Nanobody design against CutA1

The target was the CutA1 divalent ion tolerance protein from Coraliomargarita.

Target sequence: MSTGLCIGWTTIGSESAACELARELIACGLVACVQLEGPVRSMYKWDGRLCDEVEWRLMLKFAEAQSEAVEAKILHLHPYVTPEWVVVRADQVSLQYLNWVLGE

Starting nanobody, numbered sequentially rather than by an antibody scheme: QVQLQESGGGLVQAGGSLRLSCAASERISDDYVVGWFRQAPGREREFLAQIKWSNDNAYYAESVKDRTTISRDNAKNTVYLEMNNLNADDTGIYFCAANERAHGNSVSHMKYWGQGTQVTVSS

Computed backbone of the complex, before any changes:
């Protein structure tokens, strides 16, 4: 059963930048929660080169109805041109927490 | 193919300011980031700041964010770095760098590099 709560992840290159992005996202009213964690070690290939970087991860919780607006805001605010943005739907959420996220 | 040229380096007194310029050989498109890095003697190149060409979003390394500004002039195809309250630890070679569609802002992400400009901070 769809709960209507979404979780999204992005990463950014410093803790202070992660905090600034989190504040902006909360201030615009599109997301209920942003959790920061890090440092994380990001390893991948880009333009044929092996990249191995330290980043901070943001986890966002928001209503599914806001998903398009949240994605647009992330792509607008994020300092990367091609930031990570991956979203999943929550299958089960405690009722009181869900009501808070959905603004009910 | 973008070519980058830094200018504005030199000798600066401690407590003073610097203003560096990075001129690009061709018009920079909206899918680029342009950034500044520096390399102190005996150390690895480190990120200082970058600007996203599409909307002027700027991002700064924590160590310098309080005293650093990156900006651009689209008409002149130029990016600037201003840094205030310089100290001896700011001595090094300052590099301009760019990449299209960049996912990150590390040295390993930057595709195009200028040759660098020396900044020396004296007391």
């Amino acid at each position: 059963m769809s709960t209507g709560l979404c979780i999204g992840w992005t990463t950014i290159g410093s803790e202070s930048a992660a905090c600034e992005l989190a504040r902006e996202l909360i201030a615009c009213g599109l997301v209920a929660c942003v959790q920061l964690e890090g440092p994380v070690r990001s390893m991948y290939k880009w333009d044929g080169r092996l990249c191995d970087e330290v980043e901070w991860r943001l986890m966002l919780k928001f209503a599914e109805a806001q998903s398009e607006a949240v994605e647009a805001k992330i792509l607008h605010l994020h300092p990367y041109v091609t930031p990570e943005w991956v979203v999943v739907r929550a299958d089960q959420v405690s009722l009181q927490y869900l009501n808070w996220v959905l603004g009910e | 193919q973008v070519q980058l040229q830094e200018s504005g380096g030199g000798l600066v007194q401690a407590g003073g300011s610097l203003r560096l310029s990075c001129a690009a050989s061709e018009r920079i498109s909206d899918d680029y980031v342009v950034g500044w890095f520096r390399q102190a003697p005996g150390r690895e190149r480190e990120f200082l700041a970058q600007i996203k060409w599409s909307n002027d979003n700027a991002y700064y390394a924590e160590s310098v964010k309080d005293r650093t500004t990156i900006s651009r002039d689209n008409a002149k195809n130029t990016v600037y770095l201003e840094m205030n309250n310089l100290n001896a630890d700011d001595t090094g070679i300052y590099f301009c760098a760019a990449n299209e569609r960049a996912h990150g802002n590390s040295v390993s992400h930057m595709k195009y590099w200028g040759q660098g400009t020396q900044v020396t901070v004296s007391s």

All structures and effects on binding described here were computed, not measured.

Trial 1 introduced N55L in CDR2, and scoring suggested much poorer binding than for the starting design. Asn55 had hydrogen-bonded to the backbone of the target's His76. Leucine's side chain cannot make that bond, which may explain the loss, although the variant could not be placed reliably on the target.

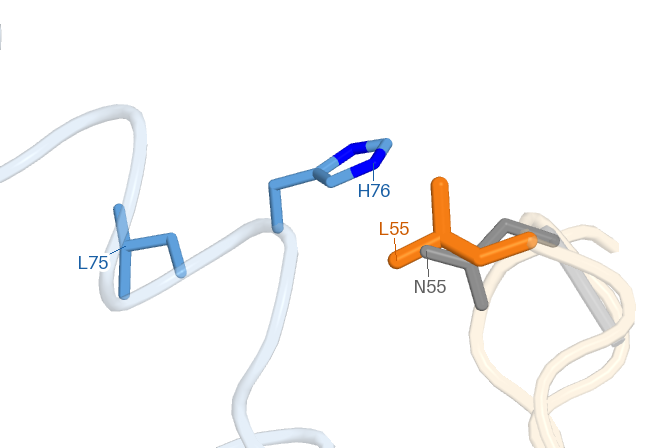
N55L beside target Leu75 and His76, with the old side chain gray, the new one orange and target residues blue. Throughout, dashed lines are the polar contacts of just the one model drawn; only those that persist from model to model count as bonds in the text.

In trial 2, with S106P in CDR3, the predicted hold on the target was weaker. Ser106 had rested against the target's Glu53 and hydrogen-bonded to it. Proline has neither a hydroxyl nor a backbone NH to offer a carboxylate, a plausible cause, though its binding mode remained uncertain.

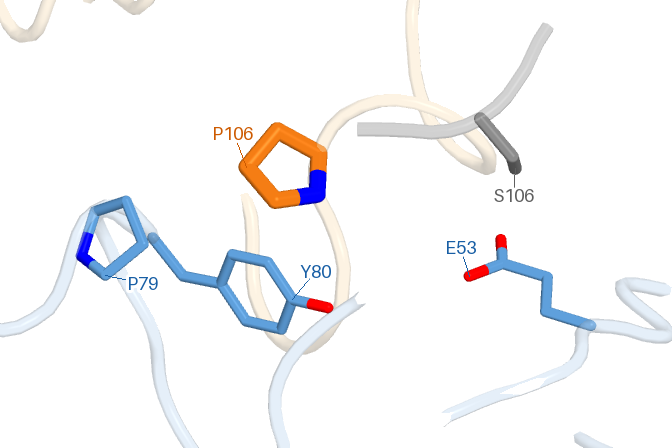
S106P laid onto the earlier design's pose, with target Glu53, Pro79 and Tyr80.

Once Y59N was in CDR2 for trial 3, expected affinity was lower. Tyr59 had covered the target's Gly13, Ser14, Ala17 and Pro79 and hydrogen-bonded to the Ser14 backbone. No dependable complex emerged, but a small, polar asparagine probably made a poor cover for this largely nonpolar patch.

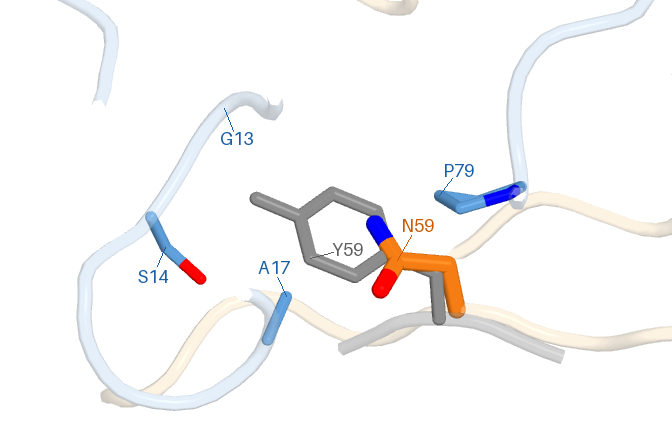
Y59N with target Gly13, Ser14, Ala17 and Pro79.

Scoring N55Q in trial 4 suggested poorer binding. Glutamine kept the amide of Asn55 but on a longer side chain, and the docking was uncertain. Together with the leucine result, this suggested that reaching the target's His76 backbone required both a polar group and the right length.

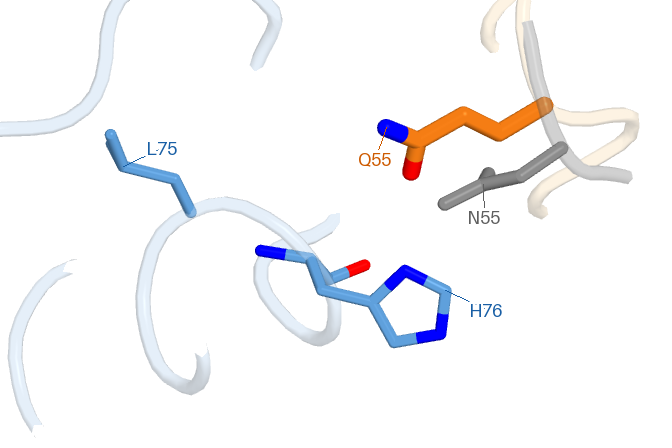
N55Q with target Leu75 and His76.

In the A102N variant of trial 5, the modelled hold was stronger. This CDR3 position kept its backbone-to-backbone hydrogen bonds with the target's Val81 and Thr82, while asparagine added a bond to the Val81 backbone and contact with Tyr80. The binder's Asn105 also gained a backbone bond to target Glu53. The short amide seemed to reinforce an existing pairing, and this became the best design so far.

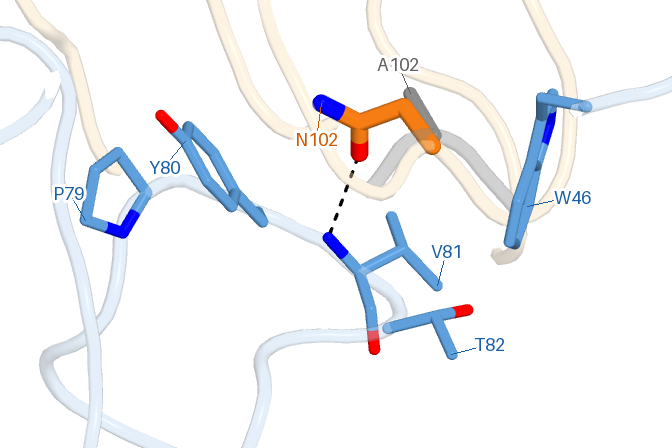
A102N with target Trp46 and Pro79 through Thr82.

With V33I/N102Q in trial 6, predicted affinity was far lower than for the best design so far. Val33 in CDR1 had only grazed the target's Pro79 and Val81, whereas Asn102 had bonded to Val81 and Thr82. Both replacements were larger and may have crowded this loop, but without a trustworthy structure or separate variants, neither could be singled out.

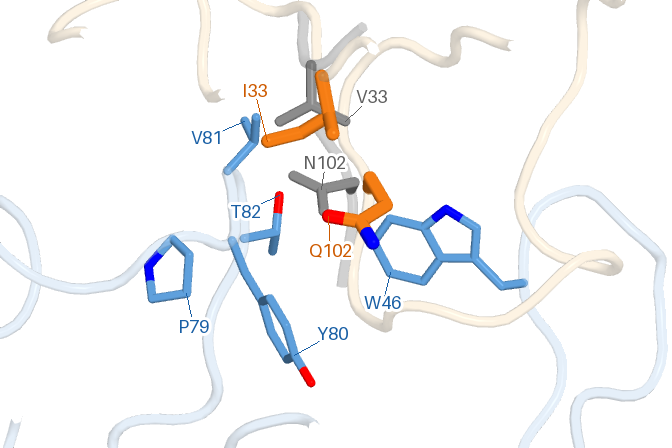
V33I/N102Q with target Trp46 and Pro79 through Thr82.

Scoring S106R in trial 7 suggested much poorer binding. Arginine might in principle have replaced serine's hydrogen bond to the target's Glu53 with a salt bridge, yet no convincing complex was found. Its length may have outweighed its complementary charge.

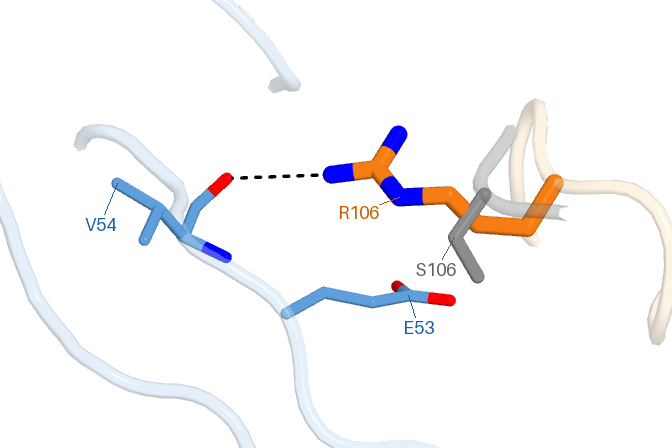
S106R with target Glu53 and Val54.

In trial 8, the S106Y variant had a weaker computed hold. Tyrosine retained a hydroxyl, but at the far end of a bulky ring, presumably out of position for serine's close contact with the target's Glu53. Its placement was too doubtful to confirm this.

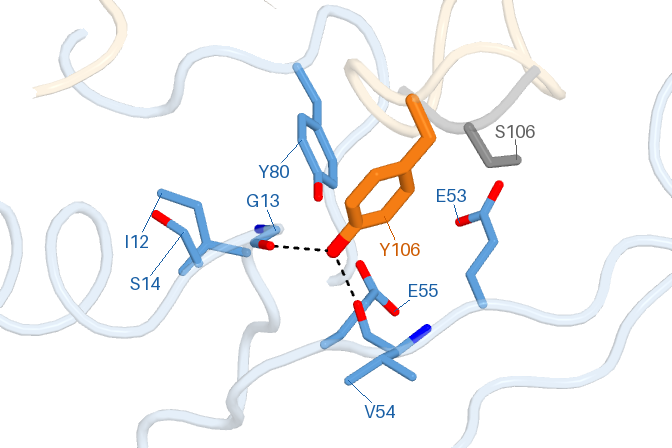
S106Y with target Ile12 through Ser14, Glu53 through Glu55, and Tyr80.

Once Q50W/H109I was in the sequence for trial 9, expected affinity was far lower. Gln50 in CDR2 had hydrogen-bonded to the target's Pro79 backbone. His109 in CDR3 had bonded to target Tyr44 and, through its own backbone, Arg49, while lying against Tyr44, Trp46 and Cys51. Tryptophan added bulk and isoleucine removed a polar ring. Either could have been responsible, and the variant had no well-defined binding mode.

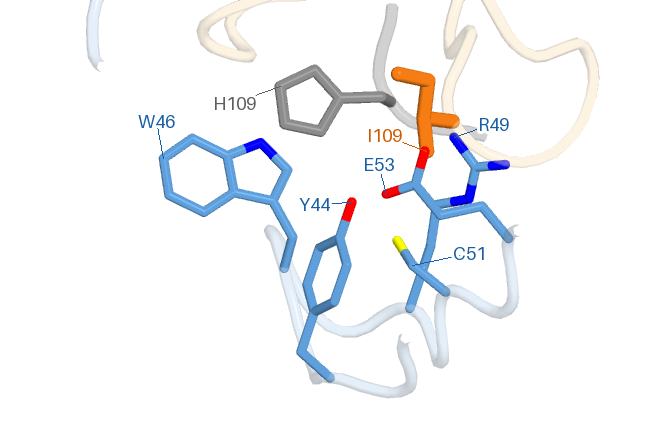
H109I with target Tyr44, Trp46, Arg49, Cys51 and Glu53.

Scoring S106V in trial 10 suggested poorer binding. Valine is fairly small but has no hydroxyl for the target's Glu53, and its complex was also unresolved. With proline, arginine and tyrosine all faring worse too, serine's combination of small size and polarity appeared to suit this position.

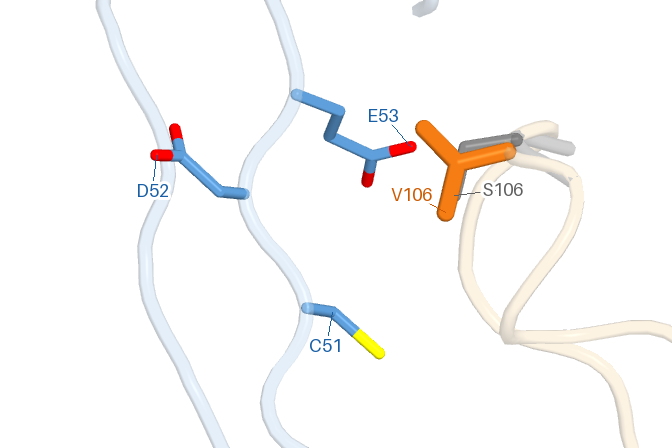
S106V with target Cys51, Asp52 and Glu53.

In the V33L variant of trial 11, the predicted hold was weaker. Like valine, leucine only brushed the target's Pro79 and Val81. Elsewhere, the binder's Asn102 lost its Tyr80 contact and its added bond to Val81, and Asn105 lost its bond to Glu53, despite new contacts from binder Asn55, Tyr59 and Ser108. The larger side chain may have nudged CDR3 out of place.

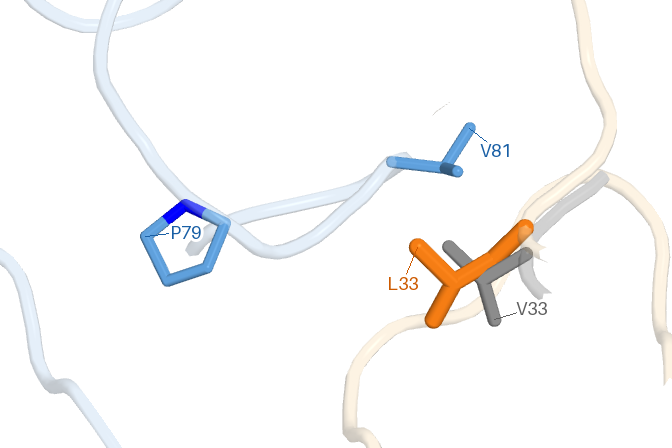
V33L with target Pro79 and Val81.

With H103P/G104S in CDR3 for trial 12, computed affinity was far lower. His103 had lain against the target's Tyr44, Trp46 and Glu84 and bonded to the Thr82 backbone, while Gly104 had skimmed Tyr44, Glu53 and Tyr80. Introducing proline and removing glycine both restrict a backbone, so the loop may have lost its fit. No reliable structure was available to check this.

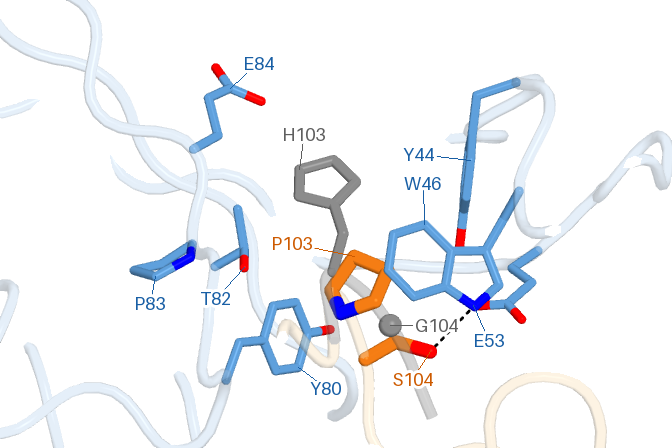
H103P/G104S with target Tyr44, Trp46, Glu53, Tyr80 and Thr82 through Glu84.

Scoring N57R in trial 13 suggested essentially unchanged binding. Arginine preserved this CDR2 position's hydrogen bond to the target's Leu77 backbone, leaned on Leu77 and Pro79, and formed a salt bridge with Glu24. However, the binder's Asn102 lost contact with Tyr80 and Asn105 lost its bond to Glu53. Gains and losses may have cancelled, and the mutation was not carried forward.

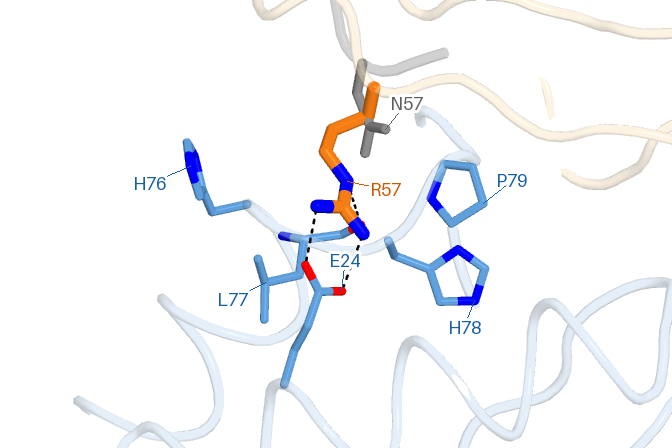
N57R with target Glu24 and His76 through Pro79.

In the Y59L variant of trial 14, the modelled hold was stronger. Leucine stayed against the target's Pro79 but gave up tyrosine's bond to the Ser14 backbone and some of its wider coverage. The binder's His103 gained a backbone bond to target Tyr44 and contact with Pro83. Given the earlier asparagine result, nonpolar contact at 59 seemed to matter more than hydrogen bonding, though the local contacts alone did not explain the gain. Y59L joined A102N in the best design so far.

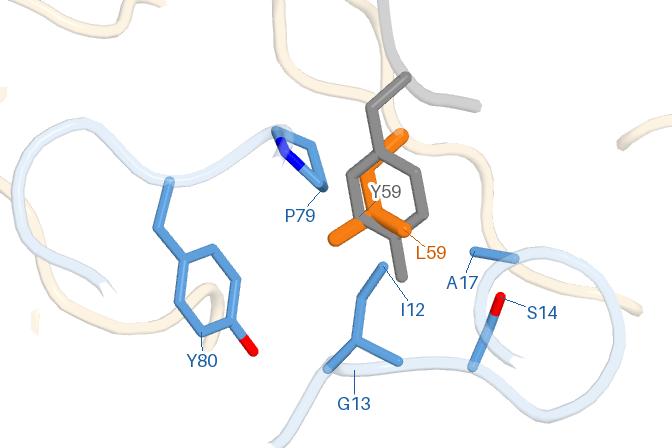
Y59L with target Ile12 through Ser14, Ala17, Pro79 and Tyr80.

Once H103R/N105H was in CDR3 for trial 15, expected affinity was higher. Arg103 still lay against the target's Tyr44 and Trp46, and it traded histidine's hydrogen bonds and contacts with Pro83 and Glu84 for a Glu55 salt bridge and close contact with Thr82. His105 kept the backbone bond to target Glu53 and added a bond to the Val54 backbone. Arginine plausibly suited a site with both aromatic rings and an acid, but the credit could not be divided. Both mutations entered the best design so far.

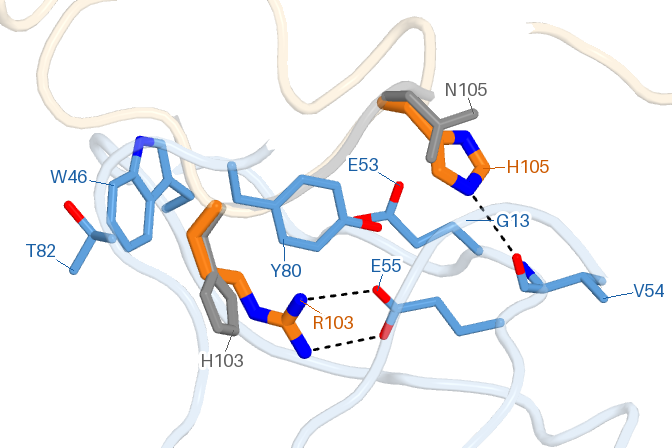
H103R/N105H with target Gly13, Trp46, Glu53 through Glu55, Tyr80 and Thr82.

Scoring S108P in trial 16 suggested poorer binding. Ser108 in CDR3 had bonded through its backbone to the target's Arg49, hydrogen-bonded to the Leu50 backbone and rested on Cys51. Proline made only glancing contact with these residues, probably because it lacks both donor groups. A new salt bridge from binder Arg103 to target Glu84 did not compensate.

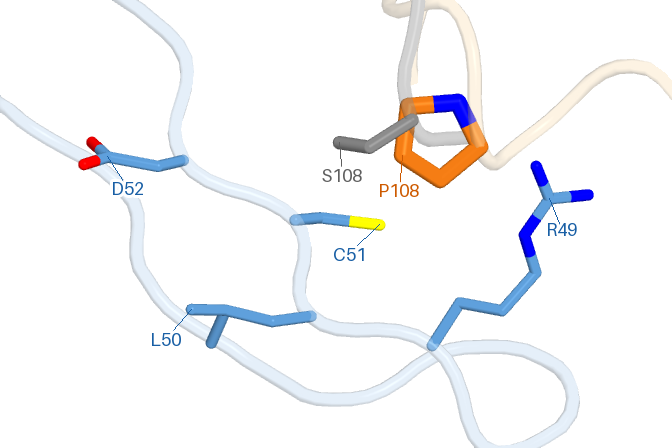
S108P with target Arg49 through Asp52.

In the R101I/G104S variant of trial 17, the predicted hold was much weaker. Ile101 in CDR3 settled against the target's Trp46, but Arg101's backbone bond to Thr82 disappeared. Ser104 gained a hydrogen bond to target Glu53, which glycine had only skimmed. Since isoleucine has the same backbone groups as arginine, the lost bond hinted at a shifted loop, although either mutation could have caused it.

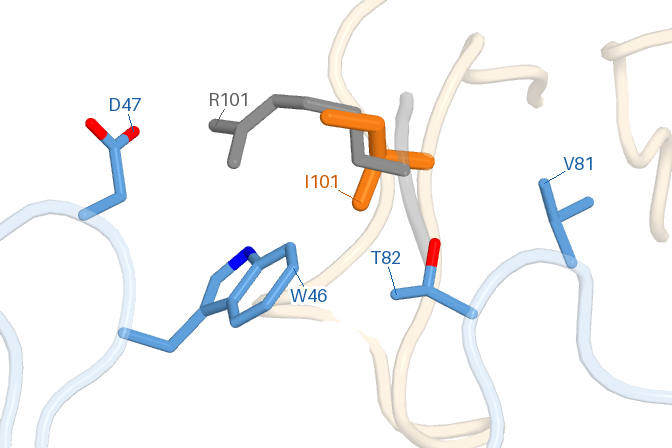
R101I with target Trp46, Asp47, Val81 and Thr82.

With R101I/H109Q in trial 18, computed affinity was far lower. Ile101 again met the target's Trp46 and lacked the bond to Thr82. Gln109 kept histidine's bond to target Tyr44 and contact with Trp46, but lost the backbone bond to Arg49. Two large losses sharing R101I cast suspicion on that mutation, though it was never tried alone.

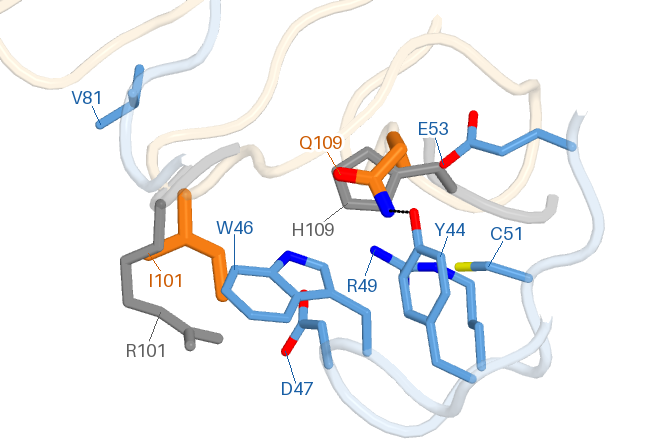
R101I/H109Q with target Tyr44, Trp46, Asp47, Arg49, Cys51, Glu53 and Val81.

The best design overall came from trial 15 and carried Y59L/A102N/H103R/N105H. It was predicted to bind far better than the start, with moderate confidence in the modelled interface.

Final sequence: QVQLQESGGGLVQAGGSLRLSCAASERISDDYVVGWFRQAPGREREFLAQIKWSNDNALYAESVKDRTTISRDNAKNTVYLEMNNLNADDTGIYFCAANERNRGHSVSHMKYWGQGTQVTVSS

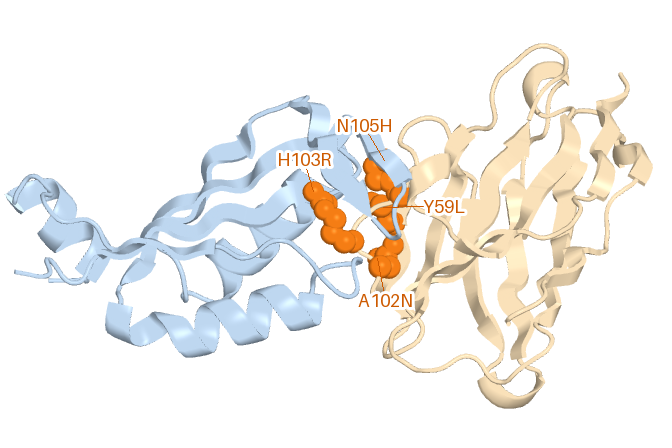
The final complex, with the target pale blue, the binder pale orange and side chains that differ from the start as orange spheres.

The predictions favored a binder that hydrogen-bonded extensively to this target's exposed backbone. In CDR2, Lys52, Asn55 and Asn57 bound the target's Leu75 through His78. Position 55 favored a short amide, while 57 tolerated arginine. Position 59 favored a hydrophobic side chain, best leucine among those tried, against target Gly13 and Pro79. Framework residues Glu62 and Lys65 met target Ser16.

In CDR3, the predictions favored keeping the backbone of Arg101 and Asn102 paired with the target's Val81 and Thr82, with the short amide at 102 adding a bond. Arg103, against target Tyr44, Trp46 and Glu55, and His105, beside Glu53 and Val54, were favored as a pair. Small, polar serines suited position 106 at target Glu53 and position 108 along Arg49 through Cys51, while His109 supplied a polar ring for Tyr44 and Trp46.

The predictions argued against proline at 106 or 108, larger residues at 33 or 106, and a small polar residue at 59. R101I, G104S, N102Q, H103P, Q50W and replacements of His109 were disfavored only in combinations, so their individual costs remained uncertain. A new salt bridge or hydrophobic contact brought no predicted gain in the variants that also lost backbone hydrogen bonds from CDR3 positions 101, 108 or 109.